Biochemist: The target is a bacterial HPr family phosphocarrier protein: MIRTNVLIINKLGLHARAASKLVTTASAFASQIRIGRESQMADAKSIMAVMMLAACKGTELNLEFEGDDQEDACKAVVDLINQRFDEDE

The starting minibinder is: MSREEAEERFEAIFEEYFRELFEAASEAKDEEDREEVDEIMDGVVKAAQKMMDAFIENGMSKEEVASIIESIFEKYEEEIDEILEKNS

Structure prediction before any mutation:
Amino acid sequence: MIRTNVLIINKLGLHARAASKLVTTASAFASQIRIGRESQMADAKSIMAVMMLAACKGTELNLEFEGDDQEDACKAVVDLINQRFDEDE
Amino acid sequence: MSREEAEERFEAIFEEYFRELFEAASEAKDEEDREEVDEIMDGVVKAAQKMMDAFIENGMSKEEVASIIESIFEKYEEEIDEILEKNS
Repeated sequence: MIRTNVLIINKLGLHARAASKLVTTASAFASQIRIGRESQMADAKSIMAVMMLAACKGTELNLEFEGDDQEDACKAVVDLINQRFDEDE
Repeated sequence: MSREEAEERFEAIFEEYFRELFEAASEAKDEEDREEVDEIMDGVVKAAQKMMDAFIENGMSKEEVASIIESIFEKYEEEIDEILEKNS
């Protein structure tokens, strides 16, 4: 299992477009992927669960990856978030 | 309020939201149209959060309310995923 933290740095946070890119990226991997805050972890492969986190810019999120491809999954998800979901700001 | 009453009210409100979302997505041609689709979906989520809070204030447990929302959104999850993936 990989456990790490990321910071939401894009202006709009986990809005529809960003959440869609996260779910699409996470769904490419067989690993179980969870994302959330405190004791409320959501399945990163469920668009509704991800969007219901309501994470805005400046929110620190916990990530958990467990599976044979967990290292590749972690890199892909973390890179996406750190690149602001490919948004200009 | 009973679970069945909550499900009926939630579904009635969100049927119109989903209809609007699907129509906008099917007609989307450029970036402005895609931004509109994203705005509608964000509005759906905000409405769901507001309704969830109202149900909790009326005495439903968080677990029950979350289950209702998930159940209703699962009916449309495949279509929503497809729309958002195309819109990304």

Structural biologist: All structures and binding outcomes here are model predictions, and none has been measured.

Biochemist: What do E77D and D81L do in the binder's third helix?

Structural biologist: The modelled interface improves. Both old side chains only graze the target. Asp77 hydrogen-bonds to the target's Ser46 and the backbone of Ile47 and Met48, while Leu81 rests against target Val23 and Ile47, which plausibly suit leucine better than a charge. The binder's Glu85 also gains a hydrogen bond to target Thr24. This becomes the parent, the design that further mutations build on.

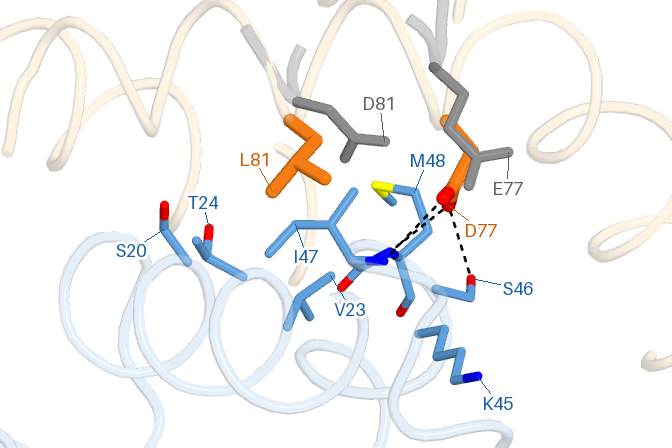
E77D and D81L near target Val23, Ser46, Ile47 and Met48, with old side chains gray, new ones orange and target residues blue. Each close-up shows one of several predicted models, with close polar atoms joined by dashes; the text follows the consensus of the predictions, so the two can differ.

Biochemist: And I80V with E85S, in the same helix?

Structural biologist: Predicted affinity increases, and both are kept. Val80 retains isoleucine's contacts with target Ile47 and Met48, while Ser85 gives up the bond to Thr24. The binder's Phe18 now reaches Met48, and its Leu81 reaches Ser20. Smaller side chains may let the helices settle against the target.

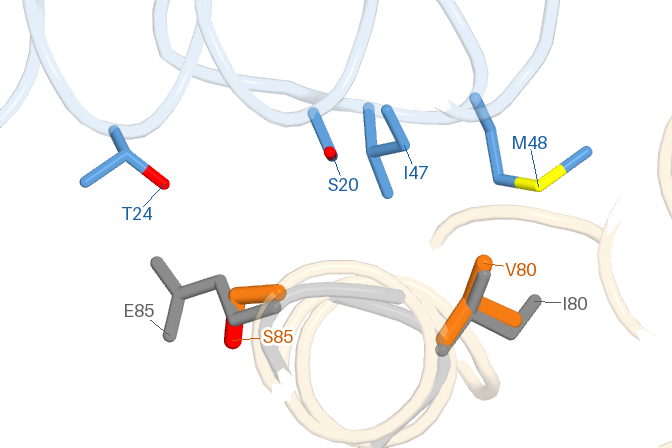
I80V and E85S with target Ser20, Thr24, Ile47 and Met48.

Biochemist: What about R34D and V44M in the second helix?

Structural biologist: Computed binding drops sharply. Asp34, like the arginine, only brushes target Arg17. Met44 newly touches target Met48, but the binder's Met41 loses that contact, and its Glu31 loses a salt bridge to Arg17. The added methionine may displace a useful neighbor.

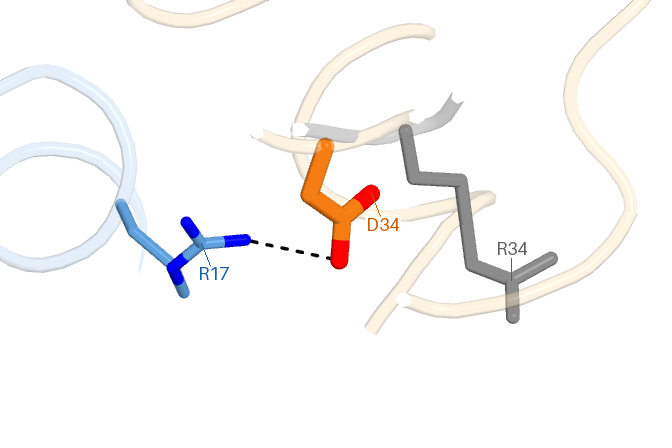
R34D beside target Arg17.

Biochemist: How does the candidate with V45A and F73V fare?

Structural biologist: The modelled interface deteriorates badly. The binder's Val45, in helix two, touches target Met51 and Met52, and its Phe73, in helix three, touches Met48 and Met52. Both replacements lose Met52, as does binder Gln49. Shorter side chains probably leave these greasy methionines poorly covered.

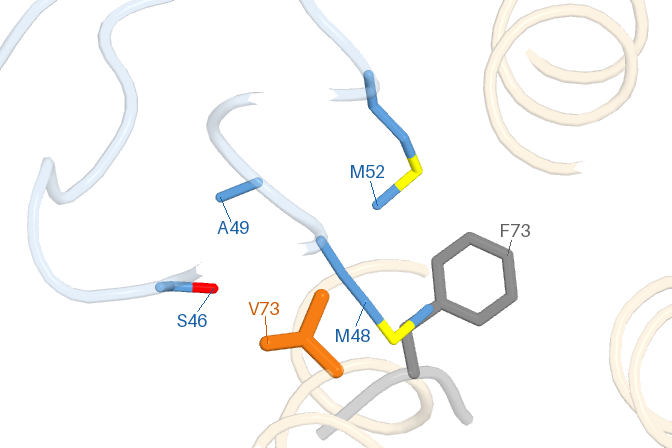
F73V with target Met48, Ala49 and Met52.

Biochemist: Next, Q49K and S85R?

Structural biologist: Predicted affinity is about the same, so the parent stays. Lys49 keeps glutamine's hydrogen bond to the backbone of target Met52 and adds contact with Ala54. Arg85 restores a bond to target Thr24, while binder Leu81 leaves Ser20. The extra contacts bring no net gain.

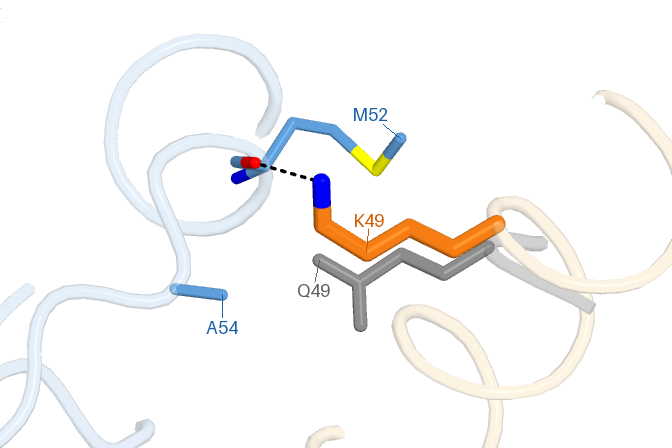
Q49K with target Met52 and Ala54.

Biochemist: What happens with R34K and E35L?

Structural biologist: Computed binding hardly moves, and neither is kept. Both positions lie at the fringe of target Arg17 before and after, and lysine preserves the charge at 34.

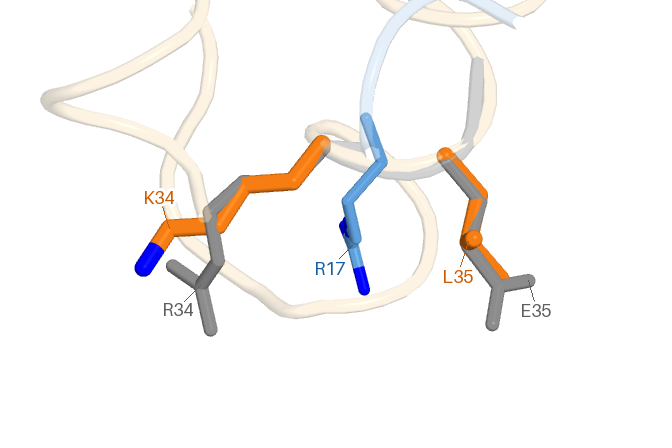
R34K and E35L near target Arg17.

Biochemist: And F18W in the first helix, with A48Y in the second?

Structural biologist: That pair is computed to be unfavorable. Trp18 loses phenylalanine's contact with target Met48, and Tyr48 touches Met52, as alanine already does. The binder's Asp77 also loses its bond to the Ile47 backbone, so the added bulk may shift the fit.

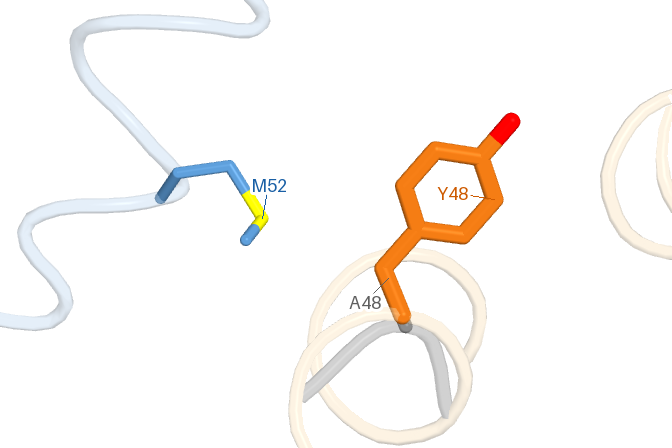
A48Y beside target Met52.

Biochemist: What do I40E, D42F and V44M do together?

Structural biologist: Predicted affinity decreases steeply. The binder's Asp42 lies against target His15 and hydrogen-bonds to the backbone of Ala16. Phe42 does neither, and its ring cannot replace that bond. Met44 again reaches target Met48, while position 40 stays off the interface. The lost polar anchor is a plausible cause, though not an isolated one.

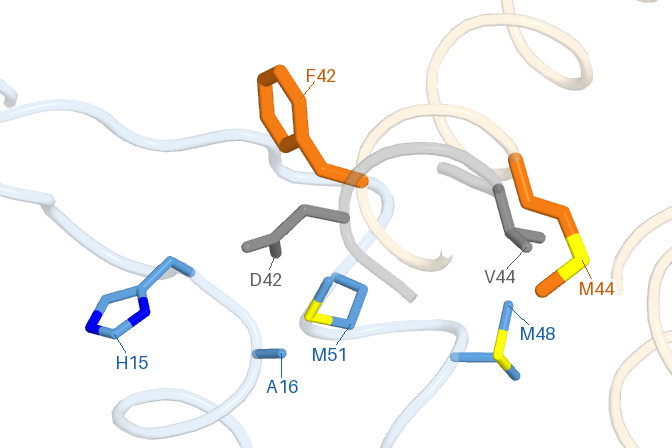
D42F and V44M with target His15, Ala16, Met48 and Met51.

Biochemist: How about F18Y, D77R and, at the binder's tail, S88F?

Structural biologist: Computed binding goes far down. Arg77 abandons target Ser46 and the Ile47 and Met48 backbone, bonding instead to Ser27 and the Lys45 backbone. The original site probably offers backbone NH groups, which suit a carboxylate but not arginine. Tyr18 and binder Val80 both lose target Met48, and Phe88 lacks even serine's glancing contacts.

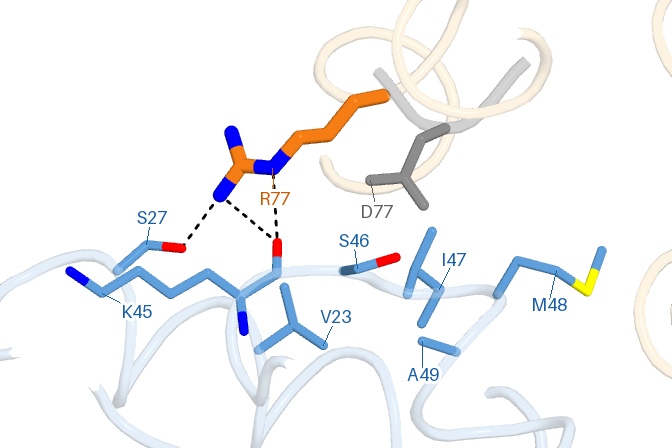
D77R with target Ser27, Lys45, Ser46, Ile47 and Met48.

Biochemist: And F18E with E35L?

Structural biologist: The modelled interface deteriorates severely. Glu18 loses target Met48, while position 35 still only skims Arg17. E35L is tolerated alongside R34K, so suspicion falls on replacing an aromatic ring with a charge near a hydrophobic patch.

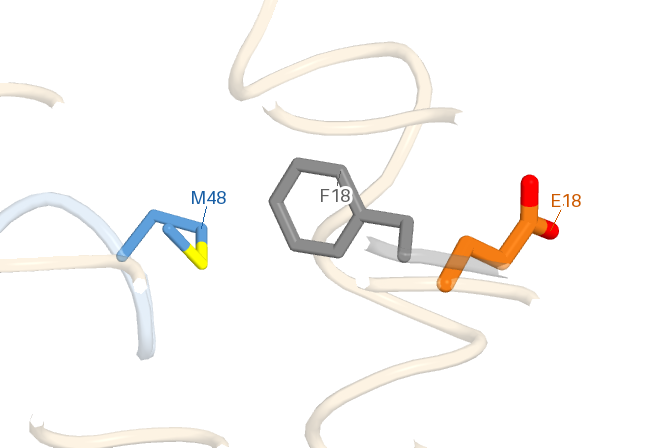
F18E near target Met48.

Biochemist: What comes of D38W, I69V and D77E?

Structural biologist: Computed binding goes up, making this the new parent. Trp38 trades aspartate's salt bridge with target Arg17 for broad contact across Ala16, Arg17 and Ser20, and binder Glu35 replaces Glu31 as a charged partner for Arg17. Glu77 keeps aspartate's hydrogen bonds and also leans on target Ile47, while Val69 merely grazes Met52. The tryptophan's large surface is an appealing explanation, but the three arrive together.

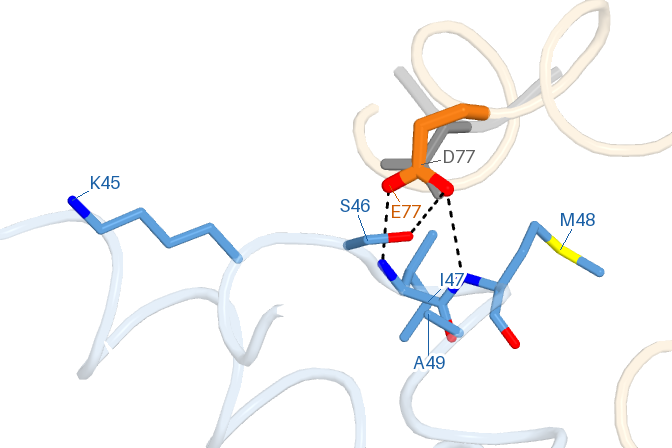
D77E with target Ser46, Ile47 and Met48.

Biochemist: Then Y76W with E77D?

Structural biologist: Predicted affinity is essentially unchanged, and the parent stands. Neither aromatic at 76 holds a contact with the target. Asp77 loses the packing against target Ile47 but keeps the hydrogen bonds, suggesting that the carboxylate matters more than its reach.

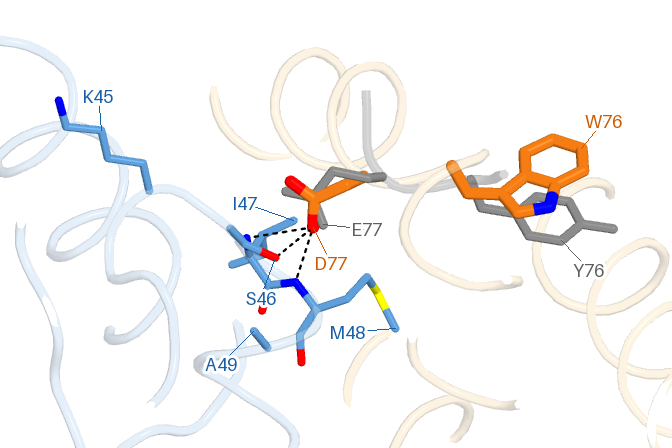
E77D and Y76W with target Ser46, Ile47 and Met48.

Biochemist: What about F18E, A48L and F73I?

Structural biologist: These are computed to be highly unfavorable. In the parent, these positions cover target Met48 and Met52 from all three helices. The candidate cannot be placed reliably on the target, so its new contacts are unknown, but losing both rings may undo that hydrophobic face.

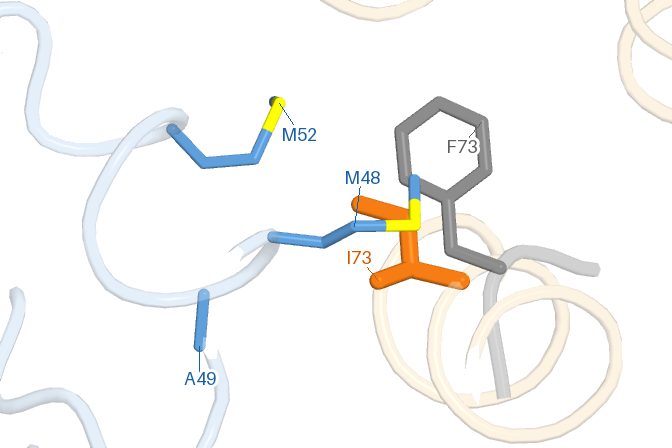
F73I with target Met48, Ala49 and Met52.

Biochemist: And M1P, M41G and Q49K?

Structural biologist: Computed binding falls a long way, again without a trustworthy arrangement of the complex. The binder's Met1 is away from the interface, and Q49K, beside target Met52, is tolerated in an earlier candidate. That points toward M41G: glycine removes a side chain spanning target Ala16, Met48 and Met51, and tends to destabilize helices.

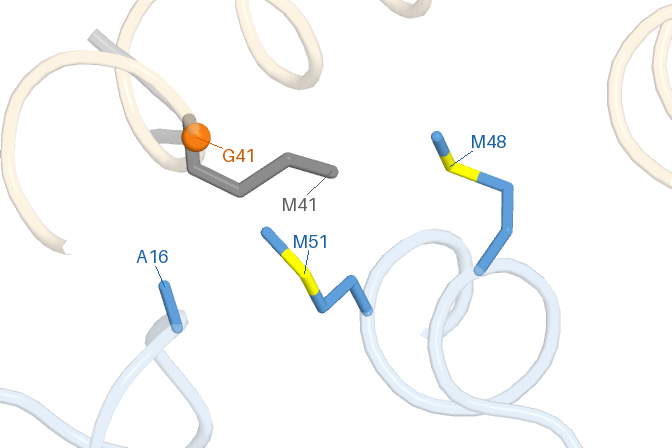
M41G with target Ala16, Met48 and Met51.

Biochemist: How do D42F and E77D fare?

Structural biologist: Predicted affinity decreases greatly. Phe42 again loses target His15 and Ala16, and the binder's Glu35 salt bridge to Arg17 disappears. Asp77 still bonds to target Ser46 and the Met48 backbone, though not Ile47. Since E77D makes little difference alongside Y76W, D42F is the likelier cause.

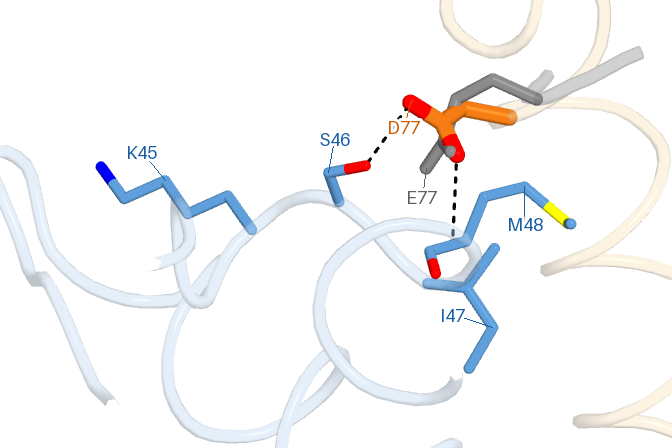
E77D with target Ser46, Ile47 and Met48.

Biochemist: What do D33I, R34D and Y76W do?

Structural biologist: The modelled interface deteriorates markedly. None of these positions has a lasting target contact before or after, so direct contacts do not explain it. Binder Met41 loses target Ala16 and binder Asp42 loses His15, hinting at an indirect shift of helix two.

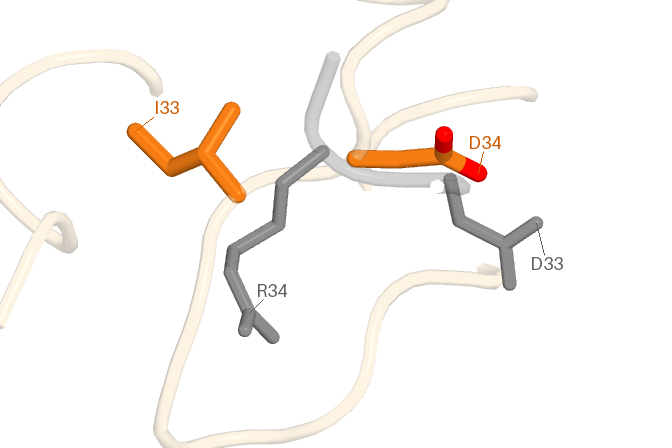
D33I and R34D, with the old binder laid onto the new pose and no target residue close enough to draw.

Biochemist: Which design is best overall?

Structural biologist: The parent made with D38W, I69V and D77E. Its predicted affinity is far higher than the start's, and its interface is modelled confidently. It carries D38W, I69V, I80V, D81L and E85S, with position 77 back at glutamate: MSREEAEERFEAIFEEYFRELFEAASEAKDEEDREEVWEIMDGVVKAAQKMMDAFIENGMSKEEVASIVESIFEKYEEEVLEILSKNS

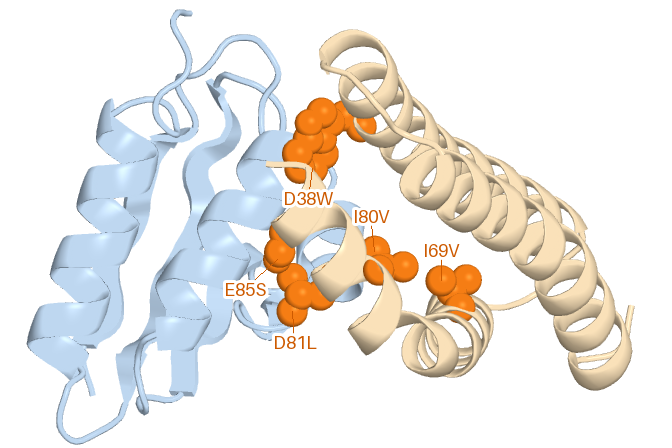
The final complex, with the target pale blue, the binder pale orange and side chains that differ from the start as orange spheres.

Biochemist: So what does this target want from a binder?

Structural biologist: The predictions favor a close hydrophobic fit flanked by polar anchors. The binder's Phe18, Met41, Val45, Ala48 and Phe73 cover target Met48, Met51 and Met52, while its Val80, Leu81 and Leu84 surround Ile47. Binder Asp42 bonds to the target's Ala16 backbone, and either acid at 77 engages Ser46 and the adjacent backbone. At target Arg17, the favored design pairs a broad Trp38 with an acidic Glu35.

With the caveat that mutations always come in groups, the predictions argue against shrinking binder positions 41, 45 or 73, replacing Phe18, or introducing phenylalanine at 42, arginine at 77, methionine at 44 or aspartate at 34. A new contact seems to be of little value if it costs those central ones.